Q: What chemical problem does this site pose for a binder?

A: The target, a DUF460 domain-containing protein from a Micrarchaeota archaeon, presents a mostly helical surface where hydrophobic side chains lie beside positive charges and exposed backbone. A binder has to cover the greasy part without leaving the polar groups around it unsatisfied. All the structures and outcomes here are computational predictions, and none has been measured experimentally.

Q: The target sequence is: MIVGVDGGTWRAFAVLDFDGKLVALKSRKNWLPGEFLAEVSDYLPTIIACDKNPAPRKVLVLKSVFGARLFKPSKNLSQLQKHSLTRDFKVRNSHERDALASAIKAYNSVAAKISAVEKKSREAGVPAEQRLSVKRMVLKGETVANAIKSLG

The starting design, an 82-residue helical minibinder, is: NYEKQEKALFEFRKAIEDPKVSTKELVKTLKELFKEIIELKKKAKTKEERDEVEFLLAMLKFLKKLLVQRIESEEEKKKKNQ

In silico complex, binder last:
């Protein structure tokens, strides 16, 4: 999954699948750090995304703990960009918008790569049930060839 | 500033994933990291410090789950090979 987080206050996270579909958008006032981490972990993060450059320290730590790929924008996402990215979604507050905008930006940065991996996996005869594993490995830095080879 | 502890947690995750590192060594490391973070919790005075220490503790609890999963997987393999 692609997970956008509001790392400054642990107030929100957003989860997209590899088709860019929203799976979860959650926020809570005074979220305990352990509860936040536990909920995010249930979505098996492949990418941890934020809206700032440099990435906040807590985001870097999350990425390292999950063994995920970090997404950060080249510069801080503006409020205009965040509203544009999230305009078609129902968000309850600014923390949810920040988290969702981060996840969408990350998805947009890898969408073409995900599509190419799907095509190459299909052409190589990888069964549909294993193509998700290939996508996860490639997004984490494997070549398509090595990822397919590791399936056996 | 808790950068030392965060680096230690990152190295611990890498060690959990390395099959050459024994589970006995990993359990010893887990216990040492818990002791260190619990001492930091006792010393945390500000809300910011308490929040930072609680985050470190939550990360270590997650890494404990990964270690338990590794131990259970290795025990399952031993039973199948008997």
């Amino acid at each position: 999954m692609i997970v956008g987080v509001d790392g400054g206050t642990w107030r929100a996270f957003a989860v997209l699948d590899f088709d860019g579909k929203l799976v979860a958008l959650k926020s809570r006032k005074n979220w305990l750090p352990g509860e936040f981490l536990a909920e995010v972990s249930d979505y098996l993060p492949t990418i941890i995304a934020c809206d700032k450059n440099p990435a906040p320290r807590k985001v870097l730590v999350l990425k390292s703990v999950f063994g995920a790929r970090l997404f950060k924008p080249s510069k801080n996402l503006s409020q205009l960009q965040k509203h544009s990215l999230t305009r078609d979604f129902k968000v309850r507050n600014s923390h949810e918008r920040d988290a969702l905008a981060s996840a969408i930006k990350a998805y947009n940065s890898v969408a073409a790569k995900i599509s190419a991996v799907e095509k190459k996996s299909r052409e190589a005869g990888v069964p549909a049930e294993q193509r998700l594993s290939v996508k996860r490995m490639v997004l984490k830095g494997e070549t398509v060839a090595n990822a397919i080879k590791s399936l056996g | 500033n808790y950068e030392k502890q965060e680096k230690a947690l990152f190295e611990f995750r890498k060690a959990i994933e390395d099959p050459k590192v024994s589970t006995k060594e990993l359990v010893k490391t887990l216990k040492e990291l818990f002791k260190e973070i619990i001492e930091l919790k006792k010393k945390a005075k500000t809300k910011e410090e308490r929040d930072e220490v609680e985050f470190l503790l939550a990360m270590l609890k997650f890494l404990k789950k990964l270690l338990v999963q590794r131990i259970e997987s290795e025990e399952e393999k031993k039973k199948k090979n008997q």

How do they meet?

A: The binder uses its first and third helices. Helix 3 lays F55, A58, M59 and F62 across the target's hydrophobic patch, while helix 1 brings in E6, F10 and R13. The starting design is the first parent sequence, and a variant replaces the parent only by outranking it.

Q: What does D51E do in the binder's helix 3?

A: It ranks about the same. Aspartate only grazes the target's P33, and the longer glutamate does likewise, with the same charge. The parent sequence keeps D51.

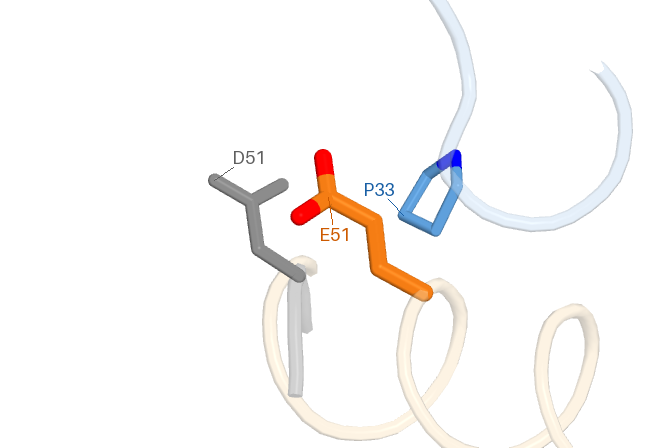
D51E beside target P33, with the old side chain gray, the new one orange and target residues blue, as in all the close-ups. In every panel, a dashed line is a polar contact in that particular model; the discussion ignores those that don't recur across predictions.

Q: What about E54S/F62M, in the same helix?

A: This variant ranks worse. In the parent, E54 rests against target P33 and F62 covers target S41, V65 and F66. The variant has no reliable placement. Trading a broad ring for flexible methionine may weaken the packing, but the two substitutions cannot be separated.

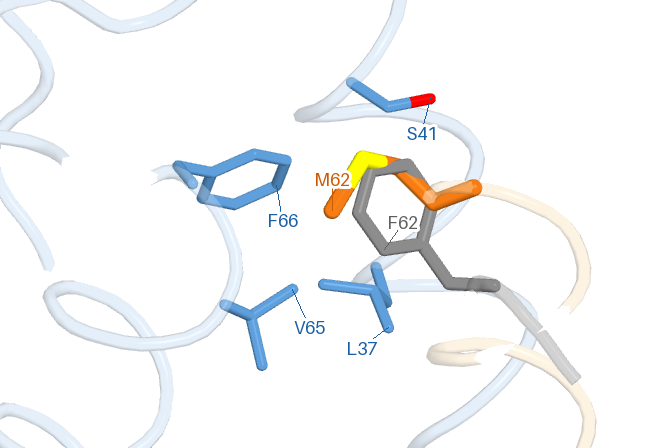
F62M with target L37, S41, V65 and F66.

Q: How does A58V fare, also in helix 3?

A: It comes out behind in the prediction. The binder's alanine fits against target G34 and L37, and with valine the docking becomes uncertain. Glycine lets a neighboring helix approach closely, so a branched side chain probably lacks room.

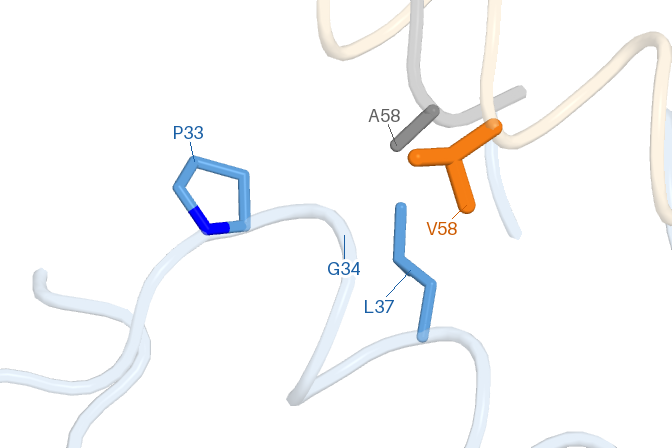
A58V with target P33, G34 and L37.

Q: And E54Q/F62K?

A: The pair ranks far worse, and the model cannot settle on a binding geometry. Glutamine removes a charge beside target P33, while lysine puts one where the ring met target V65 and F66. Burying that charge would be costly, though its share of the loss is not isolated.

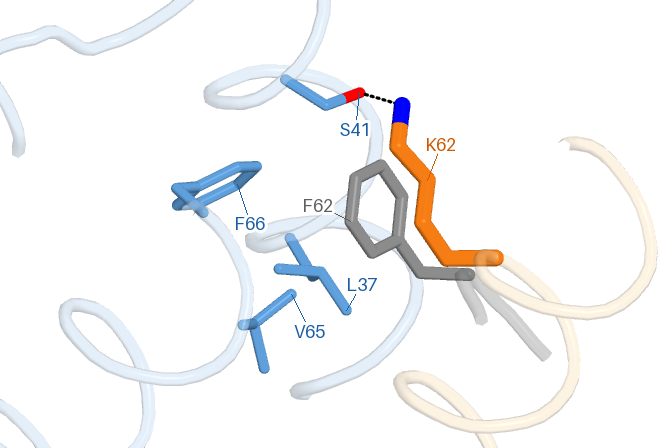
F62K with target L37, S41, V65 and F66.

Q: What happens with E54D/F55R?

A: It underperforms in silico. The parent's F55 nestles among target W10, P33, V61 and L62, whereas the variant's position is uncertain. Arginine seems a poor match for those nonpolar neighbors, although shortening the binder's E54 may also contribute.

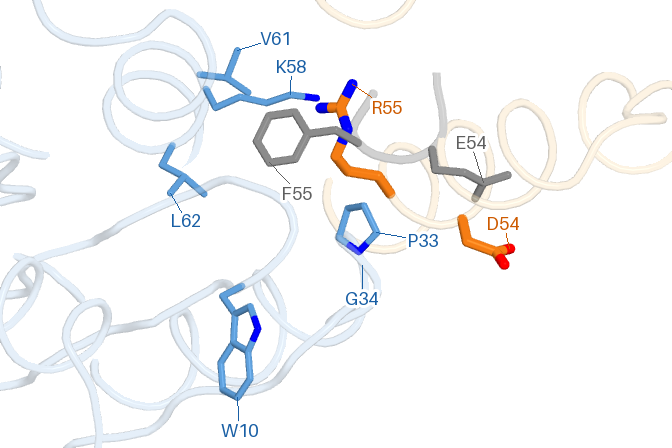
F55R and E54D with target W10, P33, G34, K58, V61 and L62.

Q: What does F62A do by itself?

A: It ranks worse, with no dependable docking. A methyl group cannot span target S41, V65 and F66 as the ring does. This single substitution shows that F62 matters to the prediction, and with the methionine and lysine variants it suggests a need for a large, flat hydrophobe.

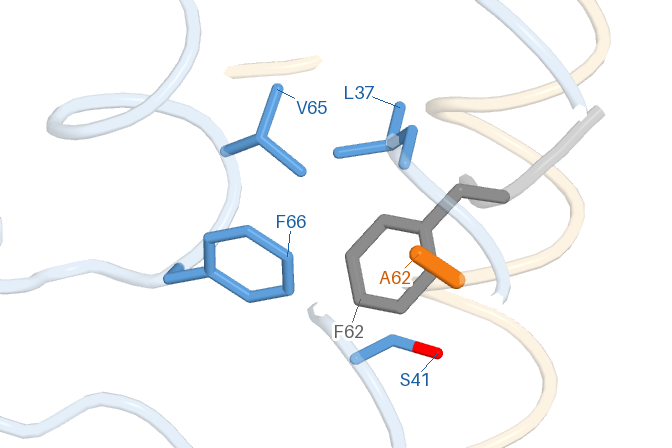
F62A with target L37, S41, V65 and F66.

Q: What about F10L, in the binder's helix 1?

A: It comes out far ahead in the prediction. Phenylalanine touches target S64, whereas leucine reaches both S64 and V65. Elsewhere, binder E52 gains a salt bridge with target K58. The smaller hydrophobe probably fits this spot better and lets the helices settle. F10L joins the parent sequence.

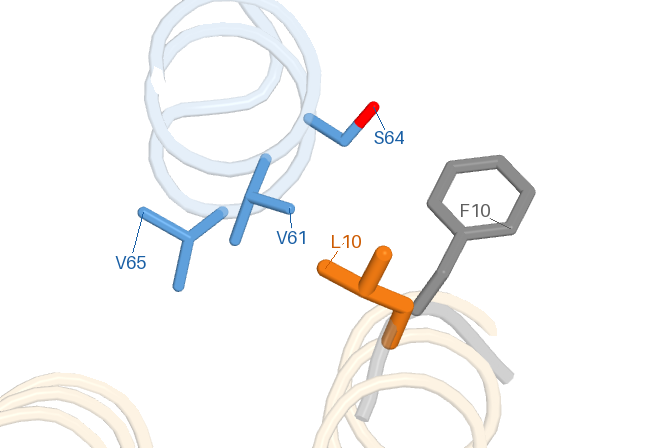
F10L with target V61, S64 and V65.

Q: How does R13W/E54F compare with that parent?

A: It ranks far worse. The binder's R13 hydrogen-bonds to the backbone of target V65 and F66 and leans on V65, while E54 just brushes target G34. With both aromatics, no trustworthy complex emerges. Tryptophan cannot reproduce arginine's spread of hydrogen-bond donors, but either substitution could be responsible.

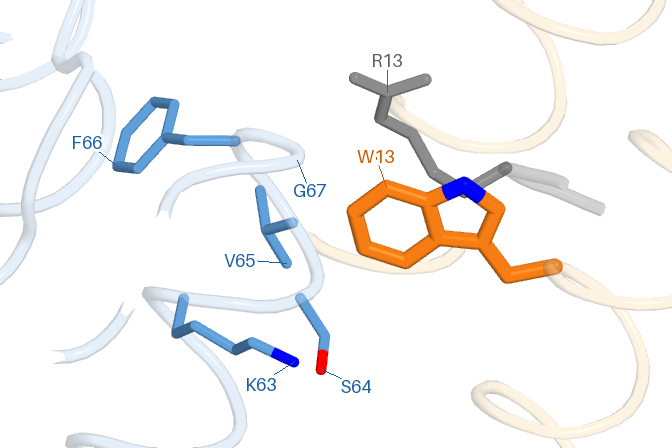
R13W with target K63, S64, V65, F66 and G67.

Q: And R13T alone?

A: It underperforms by a wide margin in silico, again without a secure placement. Target V65 and F66 end a helix, where backbone carbonyls lack their usual partners. Arginine can cap them with its positive, hydrogen-donating tip, and threonine is presumably too short to do so.

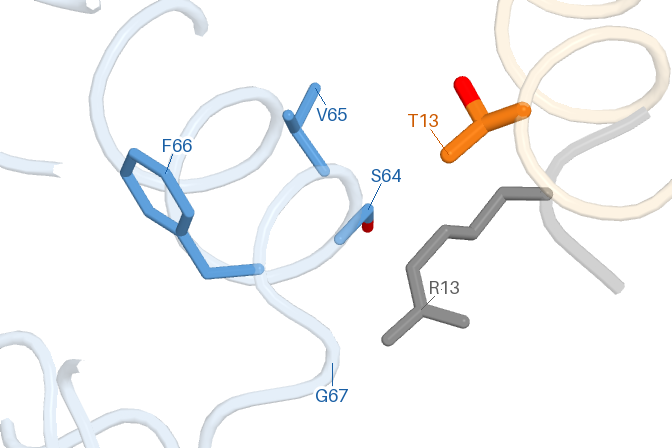
R13T with target S64, V65, F66 and G67.

Q: What does E39K/L63I do, with one substitution in helix 2 and one in helix 3?

A: It ranks better. Binder position 39 has no lasting contact with the target in either form. L63 touches target V65, a contact that isoleucine gives up, and binder F55 loses its contact with target W10. These contacts do not explain the gain, and neither substitution can be credited alone. Both enter the parent sequence.

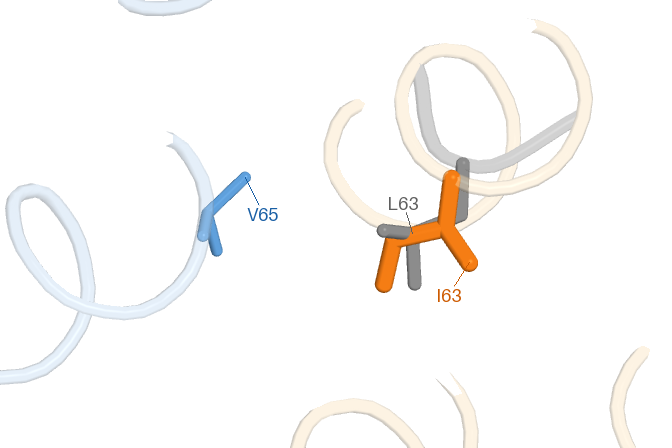
L63I with target V65.

Q: What about E3Y/E6D, near the start of helix 1?

A: This variant falls far behind in the prediction. In the parent, E3 lies along target R57 and forms a salt bridge with it, while E6 pairs with target R57 and K58 and touches V61. Tyrosine keeps the packing but loses the charge, and the shorter aspartate reaches only R57. Binder F55 regains target W10, yet the thinner charge network probably matters more.

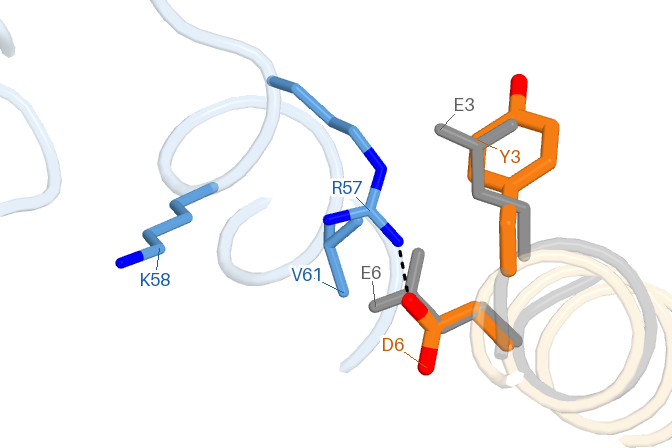
E6D and E3Y with target R57, K58 and V61.

Q: How does L40M fare in helix 2?

A: The ranking is essentially unchanged. Neither side chain makes persistent contact with the target, and the return of binder F55 to target W10 brings no evident benefit. L40 stays.

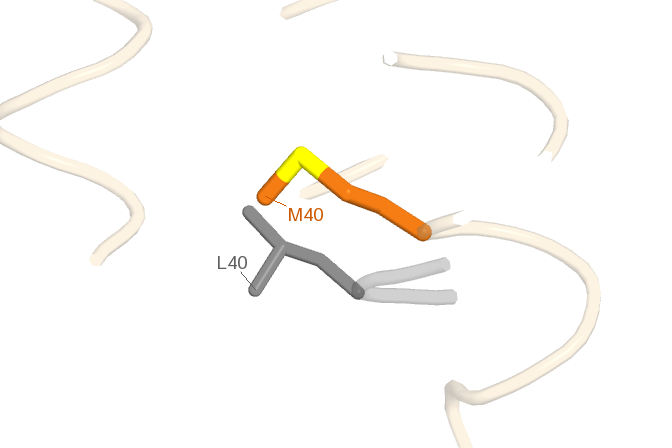
L40M, with no target residue near enough to be drawn.

Q: And E3D/E6K?

A: It ranks worse. Neither new residue holds on to the target, so their salt bridges to R57 and K58 disappear. Binder E52 also loses target K58, and binder D51 and A58 lose target P33 and L37. Binder E54 gains backbone hydrogen bonds to target G34 and E35, which do not make up the difference. Lysine facing a positive patch is a likely cause, though E3D may share in it.

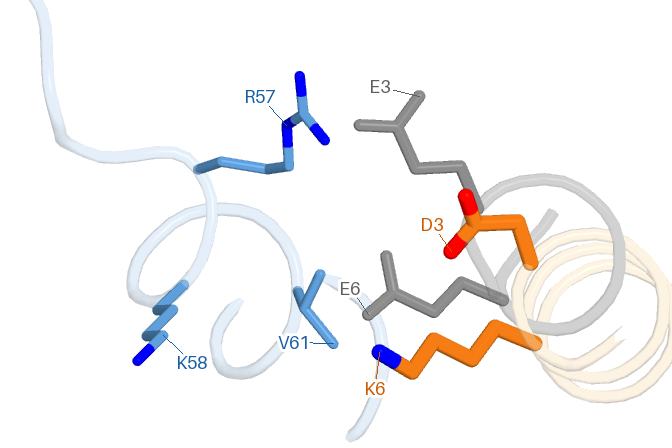
E6K and E3D with target R57, K58 and V61.

Q: What happens with R13M/D51N?

A: It underperforms heavily in silico. Methionine preserves the contact with target V65 but cannot make arginine's hydrogen bonds, which in this parent go to the backbone of S64 and V65. Asparagine touches target P33 as aspartate does. Binder F55 picks up target W10, and binder A58 loses target L37. The result suggests that nonpolar length alone is not enough at position 13, although D51N is not tested separately.

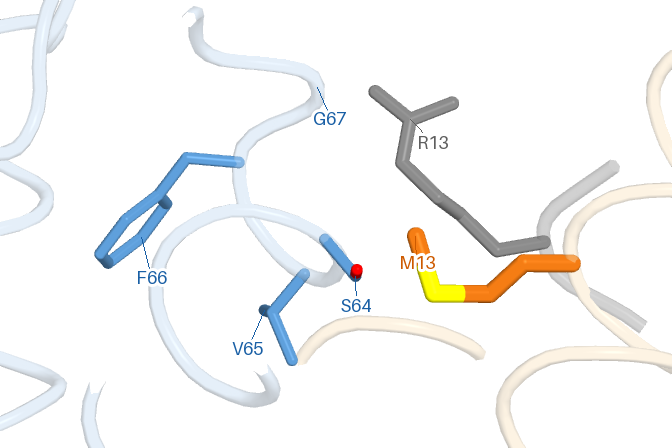
R13M with target S64, V65, F66 and G67.

Q: What about V68I, further along helix 3?

A: It comes out level with the parent sequence. Neither valine nor isoleucine engages the target consistently, so the extra carbon adds nothing to the interface. V68 is retained.

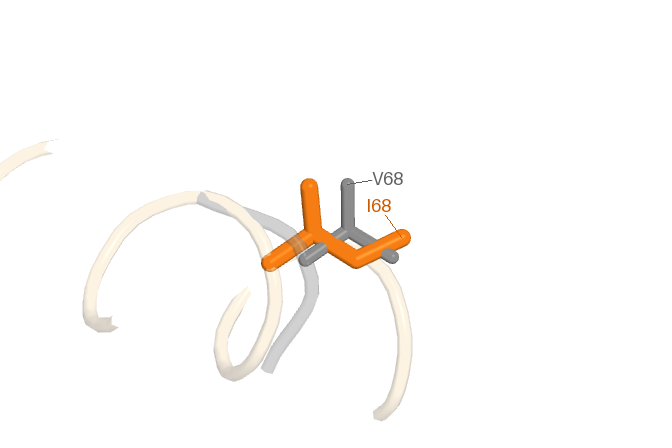
V68I, with no target residue within drawing range.

Q: How does R13S do?

A: It ranks far worse. Serine loses both the backbone hydrogen bonds and the contact with target V65. Binder E6 also lets go of target K58, while binder F55 regains target W10. Taken together, the variants at position 13 suggest that it needs both reach and a strong hydrogen-bond donor.

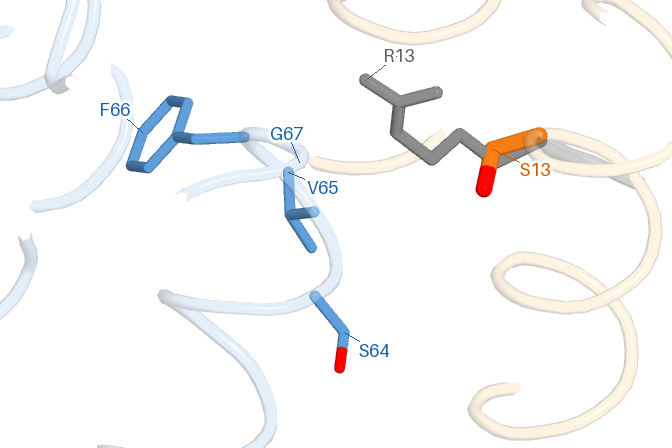
R13S with target S64, V65, F66 and G67.

Q: And L10N?

A: It comes out far behind in the prediction. Asparagine still touches target S64 but loses V65. The binder's R13 also loses its packing against V65, E6 loses target K58 and D51 loses target P33, though M59 gains target L37. Asparagine is close to leucine in size but polar, and phenylalanine is nonpolar but larger, so this position appears to need a hydrophobe of moderate size.

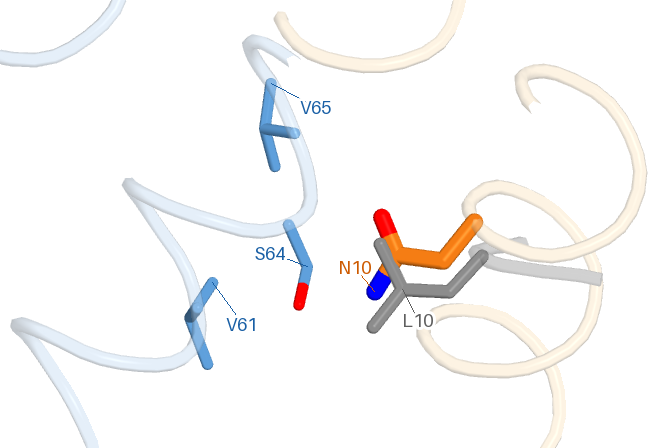
L10N with target V61, S64 and V65.

Q: What does K7E do in helix 1?

A: It outperforms the parent in silico. Lysine has no stable contact with the target, and glutamate only skims target R57. With so little direct contact, the likely explanation is electrostatic: a negative charge replaces a positive one near a basic patch. K7E is carried forward.

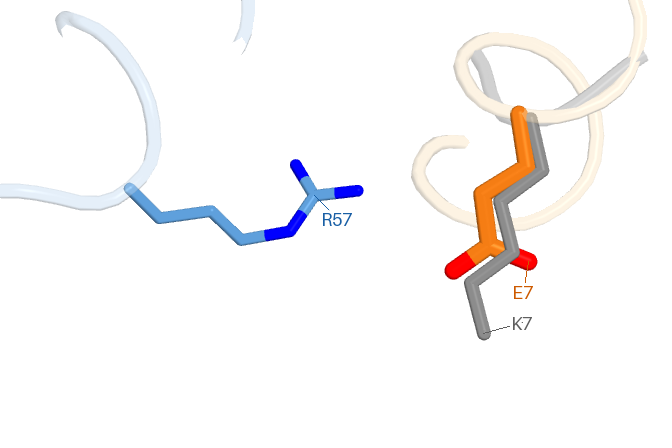
K7E with target R57.

Q: Which design is the best overall?

A: It is the one carrying K7E/F10L/E39K/L63I, which ranks far better than the start and has a confidently predicted interface. Its sequence is: NYEKQEEALLEFRKAIEDPKVSTKELVKTLKELFKEIIKLKKKAKTKEERDEVEFLLAMLKFIKKLLVQRIESEEEKKKKNQ

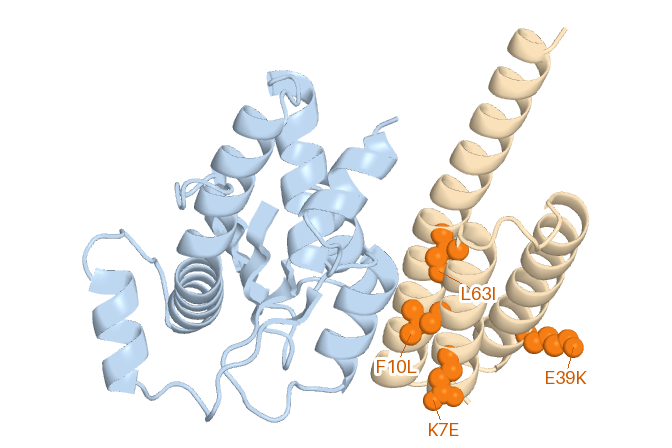
The whole final complex, with the target pale blue, the binder pale orange and the side chains that differ from the start as orange spheres.

Q: What does this target want from a binder?

A: The predictions favor a closely fitted hydrophobic center. On the binder, that means leucine at 10 against target S64 and V65, a small alanine at 58 against target G34 and L37, and phenylalanine at 62 over target S41, V65 and F66. Binder F55 and M59 complete this surface around target V61, although neither is varied alone.

At the edges, the predictions favor arginine at binder position 13, capping the target's backbone from S64 to F66. They also favor glutamates facing target R57 and K58, with binder E3, E6 and E52 forming salt bridges and E7 nearby.

They disfavor replacing R13, enlarging A58, shrinking F62, and putting a bulky ring or a polar amide at position 10. Variants that bring charge into the hydrophobic center or erode the acidic patch also fall behind, though that evidence comes from paired substitutions. Conservative changes at binder positions 40, 51 and 68 make little predicted difference.